The surface this antibody Fv covered had two characters: a stretch of strands and loops offering small side chains to pack against, and a neighbouring helical patch rich in arginine. It belonged to a DUF2218 domain-containing protein from Catenulispora.

Target sequence: MPTAEGHVPTDRASRYLQQLCSHASRMRHVGIGIGHAAHRGPSVEATSDSTGRITRGSARCDLTASPTALVLHVTADDEEQLRALQEAVTRTLERAGRRDGLKVVWE

Starting design: VH: QVQLVESGAEVKKPGSSVKVSCKASGGSFRYAGYSWVRQAPGRGLEWMGRFYPLPGTANYAQNFPGRVTITADKSTSTVYMELRSLTSDDTAVYYCARPGDSIDRVVWGQGTMVTVSS VL: AIRMTQSPSTLSASVGDRVTITCRASQTVDDYLAWYQQKPGKAPKLLIYDASNLASGVPSRFSGSGSGTEFTLTISSLQPDDFATYYCQQSGDGLRPTFGQGTRLEIK

The predicted pose of the binder on its target:
């Protein structure tokens, strides 16, 4: 089962986690409005002030906020789904954090 | 507990450079941002720059054009700030700082006095 | 860089007084604002983060408010330990945080 781990160095990881989870939740709402209930976007959930989870098909990203970084752990059934979720999360975080110069570093 | 220990006081001549060290212990070195803040005698705090060991990038204040370089040595958990082309206006206490073990904590070094005089 | 202006520059007050210090930003910093306390010869101490959140171990007489460009630090009943210099710092521009010039709070 393919996996990847990413780090986003920042001293406001919890805030970015909440923003990411809130934004993805809004995207699911818009999807309902256009009649695609079975084809909703990623399922997003903040499971605490410092943890969250994004699911999309077989792919899942677990998020953990520490005082120094946002930690991303992605799993998927195949490499294509893994890469797709990695790219989507990277784009979203680097866009949201552009004024802070956020960078996602994948290992 | 995260701790930061800076190198000792320095006396420098105008036109020279100074390199202050900041040794970190008690926490993850790799992911924290390390800031340098100075304070001239009787004056306010002045942010100079910040370095992230991962991915190895820095951001600098605009009022030190080309004069400040912040680097790190992961093997010794030490961050360095080098200030070039010193003048008497650079006489100050130099602090390093980073996030602590919780979101509401900032850990500071003890400060390094740098005196620039002829 | 975002310019931070504190007022007043110096404030004289008595034990028990309510004290308010303001900080204004040259452009919005949302709520990415911290307040620090500094005593002579010591490193700054974080009091307030994200404009209104009290740091652990800071007495409840300290409070912060504001967003955007205008922020206040309030001490509800001044204690002898509170005579110090106070700084705001913005990180709304996370690439170049900046401090205000400071407010020196003196006993009178």
């Amino acid at each position: 089962m393919p996996t990847a781990e990413g780090h986003v160095p920042t001293d406001r990881a919890s805030r970015y986690l909440q923003q990411l989870c809130s934004h993805a939740s809004r995207m699911r709402h818009v999807g309902i409005g256009i009649g695609h209930a079975a084809h909703r976007g990623p399922s997003v959930e903040a499971t605490s002030d410092s943890t969250g989870r994004i699911t999309r098909g077989s792919a899942r990203c677990d998020l953990t906020a520490s005082p120094t970084a946002l930690v991303l752990h992605v799993t998927a059934d195949d490499e294509e789904q893994l890469r797709a979720l990695q790219e989507a999360v990277t784009r979203t975080l680097e866009r949201a954090g552009r004024r802070d110069g956020l960078k996602v570093v994948w290992e | 507990q995260v701790q930061l220990v800076e190198s000792g006081a320095e006396v420098k001549k105008p036109g020279s450079s100074v390199k202050v060290s900041c040794k970190a212990s008690g926490g993850s070195f790799r992911y924290a941002g390390y800031s340098w803040v100075r304070q001239a005698p009787g004056r306010g705090l002045e942010w100079m720059g910040r370095f992230y060991p991962l991915p190895g990038t820095a951001n600098y204040a605009q009022n030190f054009p080309g004069r400040v370089t912040i680097t790190a040595d992961k093997s010794t958990s030490t961050v360095y700030m080098e200030l070039r082309s010193l003048t008497s206006d650079d006489t100050a206490v130099y602090y390093c700082a980073r996030p602590g073990d919780s979101i509401d904590r900032v850990v500071w070094g003890q400060g390094t006095m740098v005196t620039v005089s002829s | 860089a975002i310019r931070m202006t504190q007022s007043p520059s110096t404030l004289s007050a008595s034990v028990g007084d309510r004290v308010t210090i303001t900080c204004r930003a040259s452009q919005t910093v949302d709520d990415y604002l911290a307040w620090y306390q500094q005593k002579p010869g010591k490193a700054p101490k974080l009091l307030i983060y994200d404009a209104s959140n009290l740091a652990s171990g800071v007495p409840s007489r300290f409070s912060g408010s504001g967003s955007g460009t205008e922020f206040t630090l309030t001490i509800s009943s001044l204690q002898p330990d509170d005579f110090a210099t106070y700084y705001c710092q913005q990180s709304g521009d996370g690439l170049r945080p900046t401090f205000g010039q400071g407010t020196r709070l003196e006993i009178k």

All structures and outcomes here were computed rather than measured, so every binding effect is a prediction. Numbering is sequential along each chain; binder residues carry VH or VL, and all others are the target's.

At the start, VH lay against His7, Pro9, Asp11, Thr68 and Val105, while VL engaged Arg12, Arg15, Arg99 and Asp100. A script chose each candidate's mutations and applied them to the best design so far, the parent.

## Candidate 1: CDR-H3 and CDR-L3

Engineered into the parent, VH p.Gly100Lys / VL p.Asp93Asn loosened predicted binding. Before and after, the VH position only grazed Pro67 and the VL position Arg99, so contacts did not explain the loss. Both mutations made the binder more positive, which may have suited this arginine-rich surface poorly.

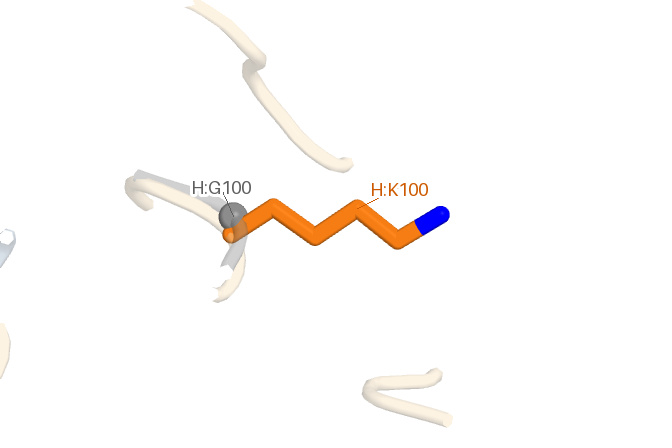
VH p.Gly100Lys, with the old side chain gray and the new one orange; target residues, blue in close-ups, are too distant to appear here. Throughout, dashed lines are the polar contacts of just the one model drawn; the description keeps to bonds found in a majority of the models.

## Candidate 2: CDR-H1 and CDR-H3

Judged against the parent, VH p.Tyr31His / VH p.Ser102Lys conferred essentially no change in modelled binding. Histidine, another polar ring, reproduced tyrosine's hydrogen bond to His7 and its packing against His7 and Ala69. The lysine merely brushed Pro67, as serine had. Despite some added CDR-H2 packing against His7 and Pro9, the parent stayed.

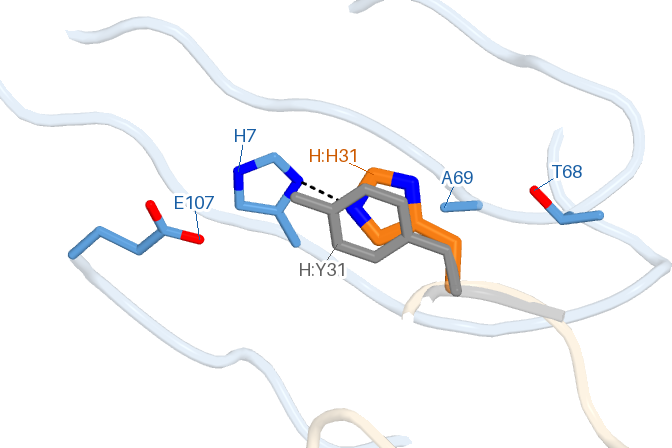
VH p.Tyr31His beside target His7, Thr68, Ala69 and Glu107.

## Candidate 3: Two aromatic rings

In terms of predicted binding, VH p.Pro99Tyr / VL p.Ser91Trp was a large step backward. The proline had rested against Asp11, and the serine had hydrogen-bonded to Arg12. No reliable pose emerged, so crowding by the bulky rings was only a plausible explanation.

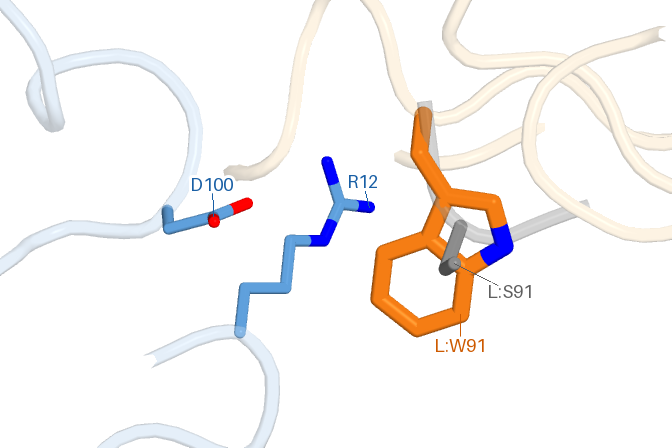
VL p.Ser91Trp with target Arg12 and Asp100.

## Candidate 4: Aliphatic swaps

Introducing VH p.Leu54Val / VL p.Val29Ile tightened computed binding, and this candidate became the parent. The shorter VH side chain kept its hydrophobic contact with Val105, while VL position 29 had no lasting target contact in either form. Target Glu107 traded a salt bridge with VH Arg30 for a hydrogen bond with VH Tyr31. The loops may have settled differently, but neither mutation could be credited alone.

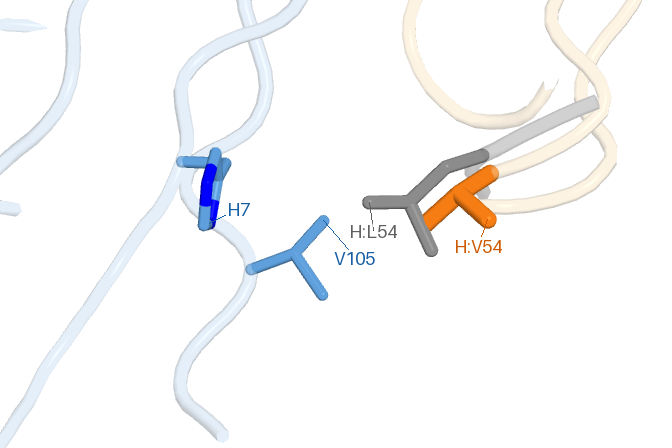
VH p.Leu54Val near target His7 and Val105.

## Candidate 5: Within CDR-H3

Compared with the parent, VH p.Ile103Leu / VH p.Arg105Ser conferred improved predicted binding, and both were carried forward. Isoleucine had only skimmed Ser14 and Pro67, whereas leucine packed against Ala65, Ser66 and Pro67, where a strand runs into a loop. VH Pro99 also gained contact with Pro67. Leucine's shape probably fitted this patch better, although removing a positive charge at VH position 105 could have helped without steady contact.

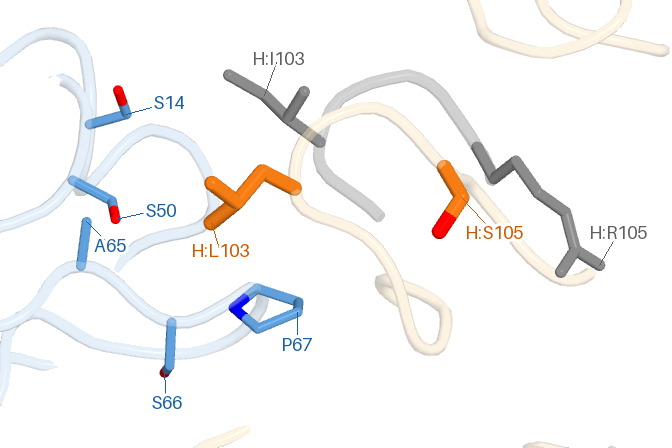
VH p.Ile103Leu / VH p.Arg105Ser with target Ser14, Ala65, Ser66 and Pro67.

## Candidate 6: Valine and aspartate

For modelled binding, VH p.Pro99Val / VL p.Ser91Asp was a major setback. The parent's proline lay against Asp11, Pro67 and Thr68, and its serine bonded to Arg12. An aspartate near arginine might look attractive, but the acidic Asp100 was nearby too. Without a trustworthy pose, the cause remained uncertain.

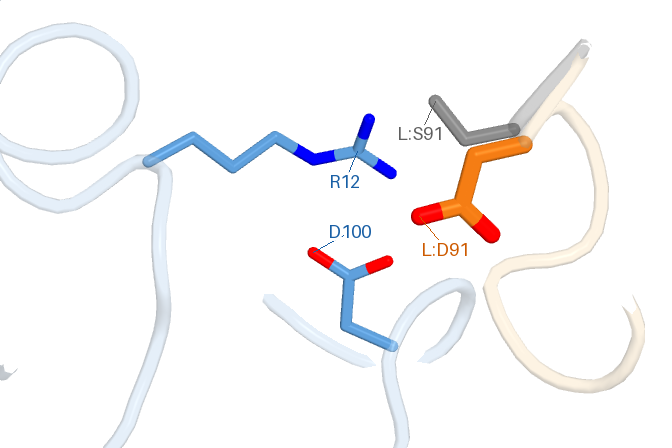
VL p.Ser91Asp laid onto the parent's pose, near target Arg12 and Asp100.

## Candidate 7: CDR-H2 and CDR-L1

Built into the parent, VH p.Pro55Ala / VL p.Asp30Asn sharply loosened predicted binding. Alanine scarcely reached Lys103 and Val105, where proline had packed, and the neutral asparagine gave up a salt bridge to Arg99. VH Leu103 also slipped off Ala65. Lost packing and lost charge pairing may both have contributed.

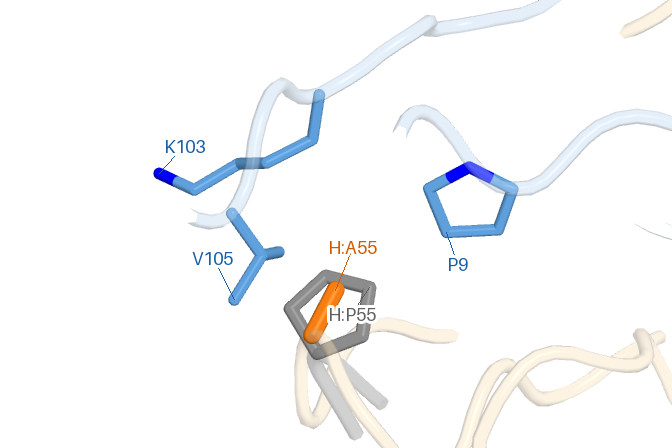
VH p.Pro55Ala beside target Pro9, Lys103 and Val105.

## Candidate 8: CDR-H3 and CDR-L2

Set against the parent, VH p.Leu103Val / VL p.Asp50Trp conferred greatly diminished computed binding, and the Fv could not be placed confidently. Valine may have been too short to cover Ala65, Ser66 and Pro67 as leucine had. Tryptophan, bulky and uncharged, could not replace the aspartate's salt bridge to Arg15.

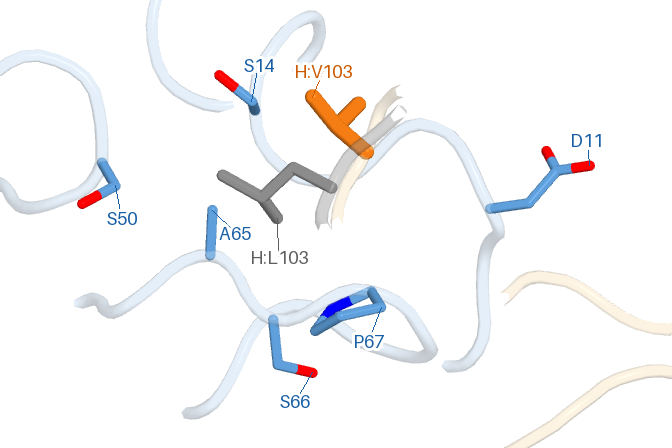
VH p.Leu103Val laid onto the parent's pose, near target Ala65, Ser66 and Pro67.

## Candidate 9: Smaller VL side chains

In predicted binding, VL p.Tyr32Val / VL p.Leu95Gly was a long step back. The tyrosine had spanned Arg12, Arg15 and Arg99, but valine reached only Arg15. Glycine surrendered leucine's packing against Asp100, and the salt bridge from VL Asp30 to Arg99 disappeared. A new backbone hydrogen bond from VL Gly94 to Asp100 apparently could not compensate.

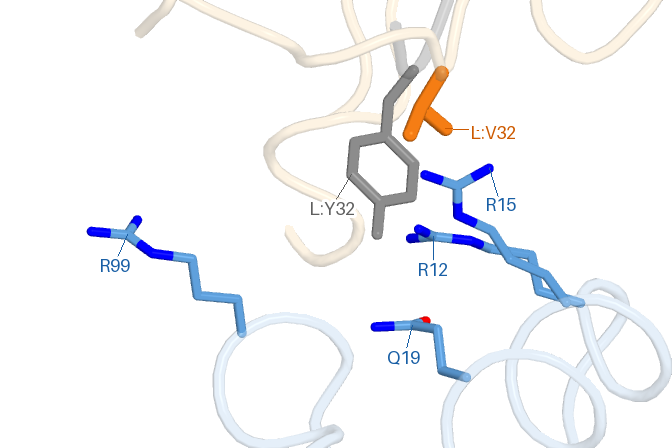
VL p.Tyr32Val among target Arg12, Arg15, Gln19 and Arg99.

## Candidate 10: Two amides

Engineered into the parent, VH p.Tyr34Asn / VL p.Gly92Gln tightened modelled binding, giving a new parent. Glutamine kept glycine's backbone hydrogen bond to Arg99 and added one through its side chain. VL Tyr32 also gained a hydrogen bond to Arg99, while VL Asp30 lost its salt bridge there. Neutral partners thus seemed to serve this arginine well. VH position 34 made no steady target contact either way, though an indirect contribution remained possible.

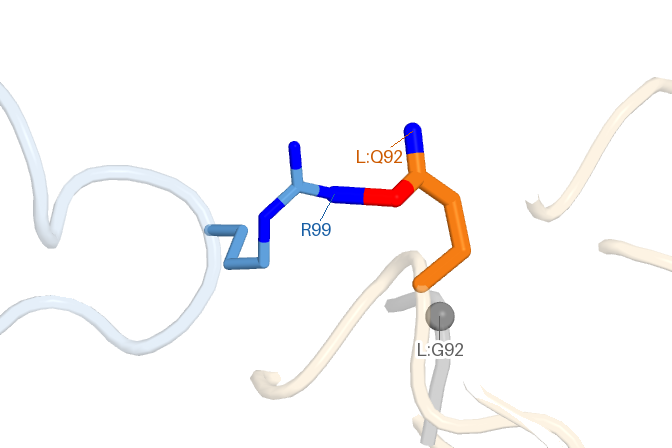
VL p.Gly92Gln next to target Arg99.

## Candidate 11: Two VH loops

Judged against the parent, VH p.Ala32Gln / VH p.Asp104Asn made no appreciable difference to predicted binding and was not kept. Glutamine leaned on Thr68 just as alanine had. Asparagine stayed at the fringe of Asp11 and Ser14, losing only aspartate's glancing contact with Arg12.

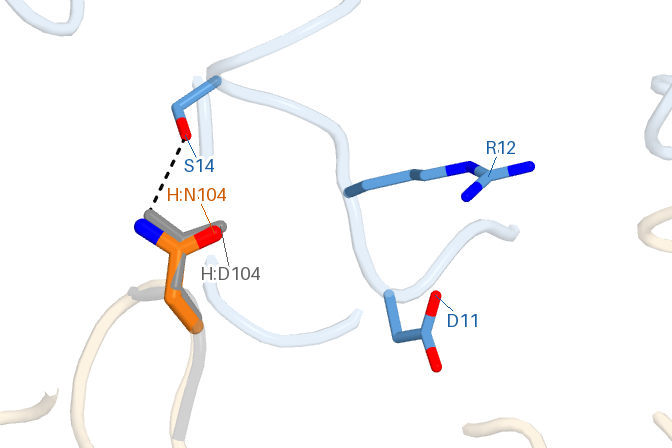
VH p.Asp104Asn near target Asp11, Arg12 and Ser14.

## Candidate 12: Tyrosine out, tyrosine in

In terms of computed binding, VH p.Tyr52Ala / VL p.Asp31Tyr fell far behind the parent. The pair removed both a ring that had covered Pro9 and Thr10 and a carboxylate that had paired with Arg15. Either loss could have mattered, and there was no dependable pose to inspect.

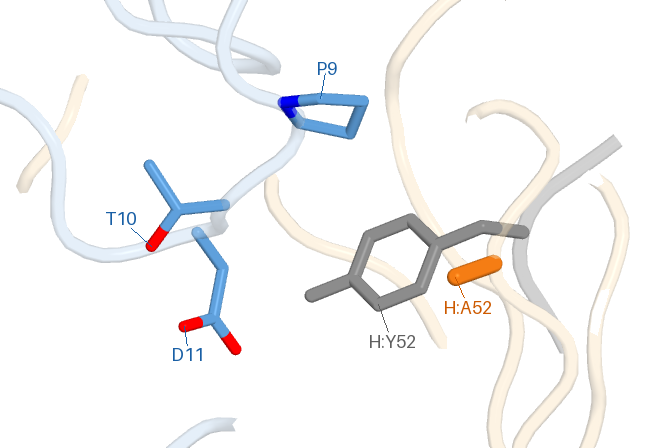
VH p.Tyr52Ala laid onto the parent's pose, near target Pro9, Thr10 and Asp11.

## Candidate 13: Two charged positions

Placed in the parent, VH p.Arg50His / VL p.Asp30Phe weakened predicted binding. The arginine had lightly touched Asp100, and the aspartate Arg99; neither replacement held a steady contact. Such faint contacts explained little, although longer-range attraction between opposite charges may have been lost.

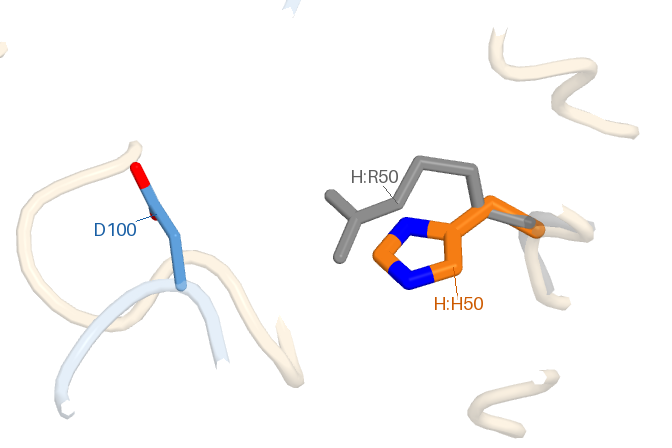
VH p.Arg50His with target Asp100.

## Candidate 14: Within CDR-L3

Relative to the parent, VL p.Asp93His / VL p.Leu95Ile conferred diminished modelled binding. Where aspartate had hardly met Arg99, histidine packed against Arg12, Tyr16, Arg99 and Asp100, with hydrogen bonds to Tyr16, Arg99 and Asp100. However, isoleucine lost leucine's backbone hydrogen bond to Arg99 and its packing against Asp100. VL Tyr32 also let go of Arg99, and VH Pro99 of Thr68. The new contacts seemingly came at the expense of more useful ones.

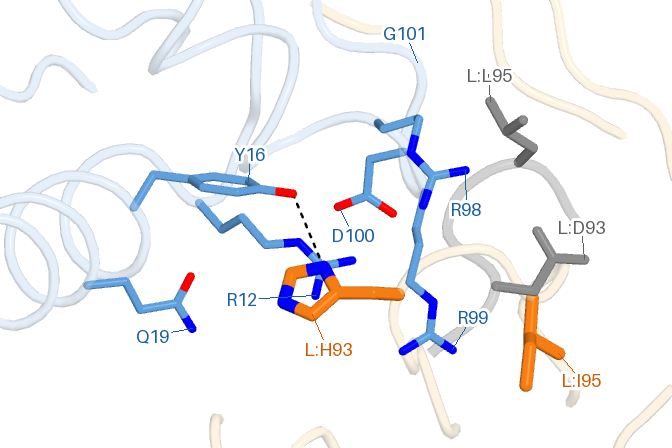
VL p.Asp93His / VL p.Leu95Ile among target Arg12, Tyr16, Arg99 and Asp100.

## Candidate 15: Proline and valine

For predicted binding, VH p.Ser102Pro / VL p.Leu95Val was a large step backward, with no convincing pose. The serine had only grazed Pro67, but proline restricts the backbone and may have distorted CDR-H3. Valine, which branches near the backbone like isoleucine, may have disturbed the hold that leucine had on Arg99 and Asp100.

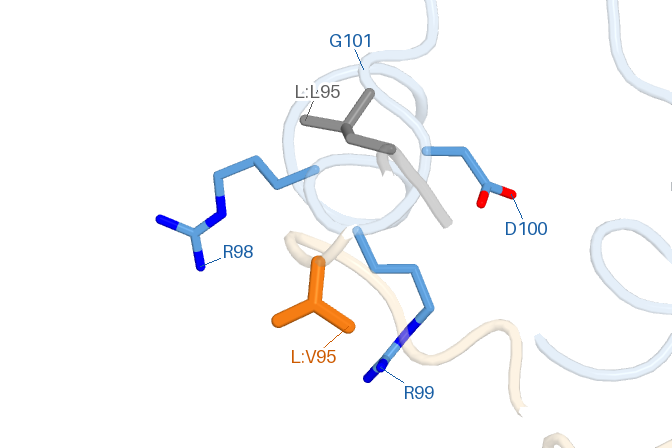
VL p.Leu95Val laid onto the parent's pose, near target Arg98, Arg99, Asp100 and Gly101.

## Candidate 16: Arginine and phenylalanine

Introduced into the parent, VH p.Leu103Arg / VL p.Tyr32Phe loosened computed binding. Arginine left leucine's patch at Ala65, Ser66 and Pro67 for Ser14, and VH Pro99 lost Pro67 too. Phenylalanine retained the packing against Arg12, Arg15 and Arg99 but, lacking a hydroxyl, lost the hydrogen bonds to Gln19 and Arg99. The two effects could not be separated.

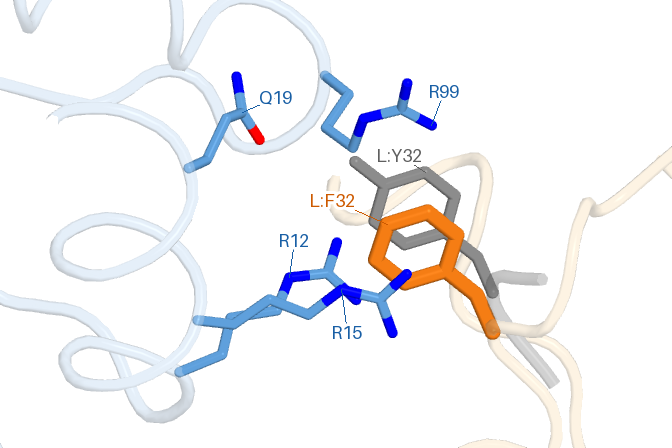
VL p.Tyr32Phe among target Arg12, Arg15, Gln19 and Arg99.

## Candidate 17: Nonpolar swaps in CDR-H3

Judged against the parent, VH p.Pro99Phe / VH p.Leu103Met conferred much weaker predicted binding. Methionine preserved leucine's contacts and added Ser14, whereas phenylalanine kept Asp11 but lost Pro67 and Thr68. VL Gln92 also lost its backbone hydrogen bond to Arg99. This pointed toward the proline replacement, without isolating it.

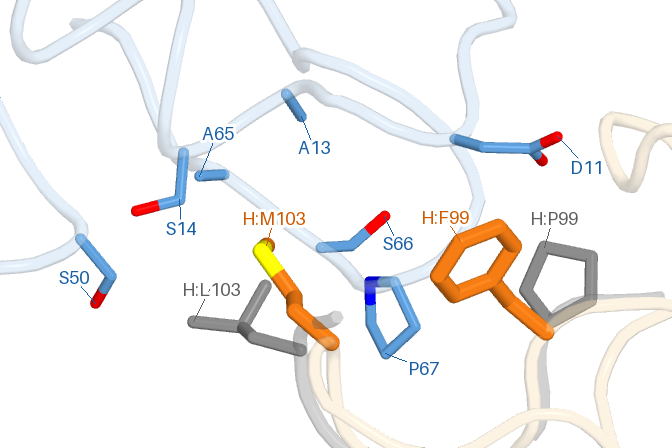
VH p.Pro99Phe / VH p.Leu103Met with target Asp11, Ser14, Ala65, Ser66 and Pro67.

## Candidate 18: Serine and lysine

In terms of modelled binding, VH p.Arg50Ser / VL p.Tyr32Lys was a steep decline, and no reliable pose was found. Serine removed a positive charge near Asp100. Lysine replaced the ring that had lain against Arg12, Arg15 and Arg99 with a charge they would probably repel.

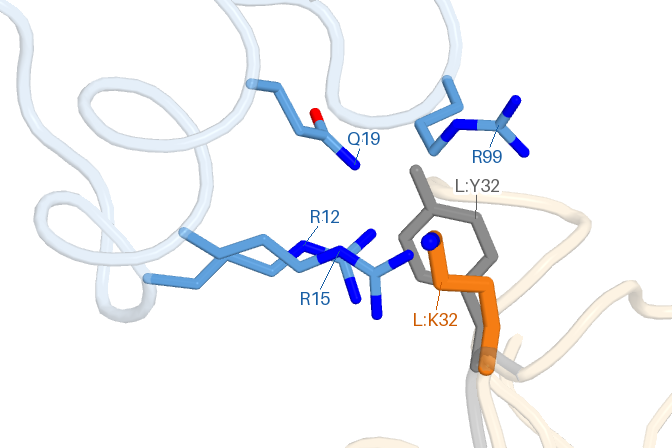
VL p.Tyr32Lys laid onto the parent's pose, near target Arg12, Arg15, Gln19 and Arg99.

## What the predictions favored

Candidate 10 was the best design, with a confidently modelled interface and far better predicted binding than the start. It carried VH p.Tyr34Asn / VH p.Leu54Val / VH p.Ile103Leu / VH p.Arg105Ser and VL p.Val29Ile / VL p.Gly92Gln.

Final design: VH: QVQLVESGAEVKKPGSSVKVSCKASGGSFRYAGNSWVRQAPGRGLEWMGRFYPVPGTANYAQNFPGRVTITADKSTSTVYMELRSLTSDDTAVYYCARPGDSLDSVVWGQGTMVTVSS VL: AIRMTQSPSTLSASVGDRVTITCRASQTIDDYLAWYQQKPGKAPKLLIYDASNLASGVPSRFSGSGSGTEFTLTISSLQPDDFATYYCQQSQDGLRPTFGQGTRLEIK

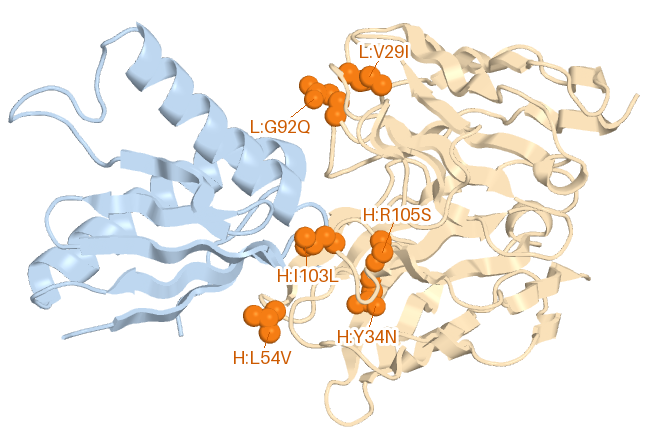
The final complex, with the target pale blue, the binder pale orange and side chains that differ from the start as orange spheres.

Because mutations came in pairs, preferences at single positions remained inferences. On the target's strands and loops, the predictions favored closely fitted nonpolar side chains: VH Leu103 against Ala65, Ser66 and Pro67, VH Pro99 against Asp11, Pro67 and Thr68, and VH Val54 and VH Pro55 against Val105. Aromatic rings completed this side, with VH Tyr52 over Pro9 and Thr10, and VH Tyr31 bonding to His7 and Glu107. Histidine appeared tolerated at VH position 31, as did glutamine at VH position 32.

Around the arginines, they favored acids and hydrogen-bonding partners: VL Asp31 and VL Asp50 for Arg15, the small VL Ser91 for Arg12, and VL Gln92 for Arg99. VL Tyr32 supplied both a broad ring and a hydroxyl, while VL Leu95 packed against Asp100 and bonded to Arg99 through its backbone.

The predictions argued against replacing VH Pro99, VL Tyr32 or VL Leu95, removing the acids beside Arg15, or pointing positive charge into the arginine patch. They favored new contacts that left this core intact.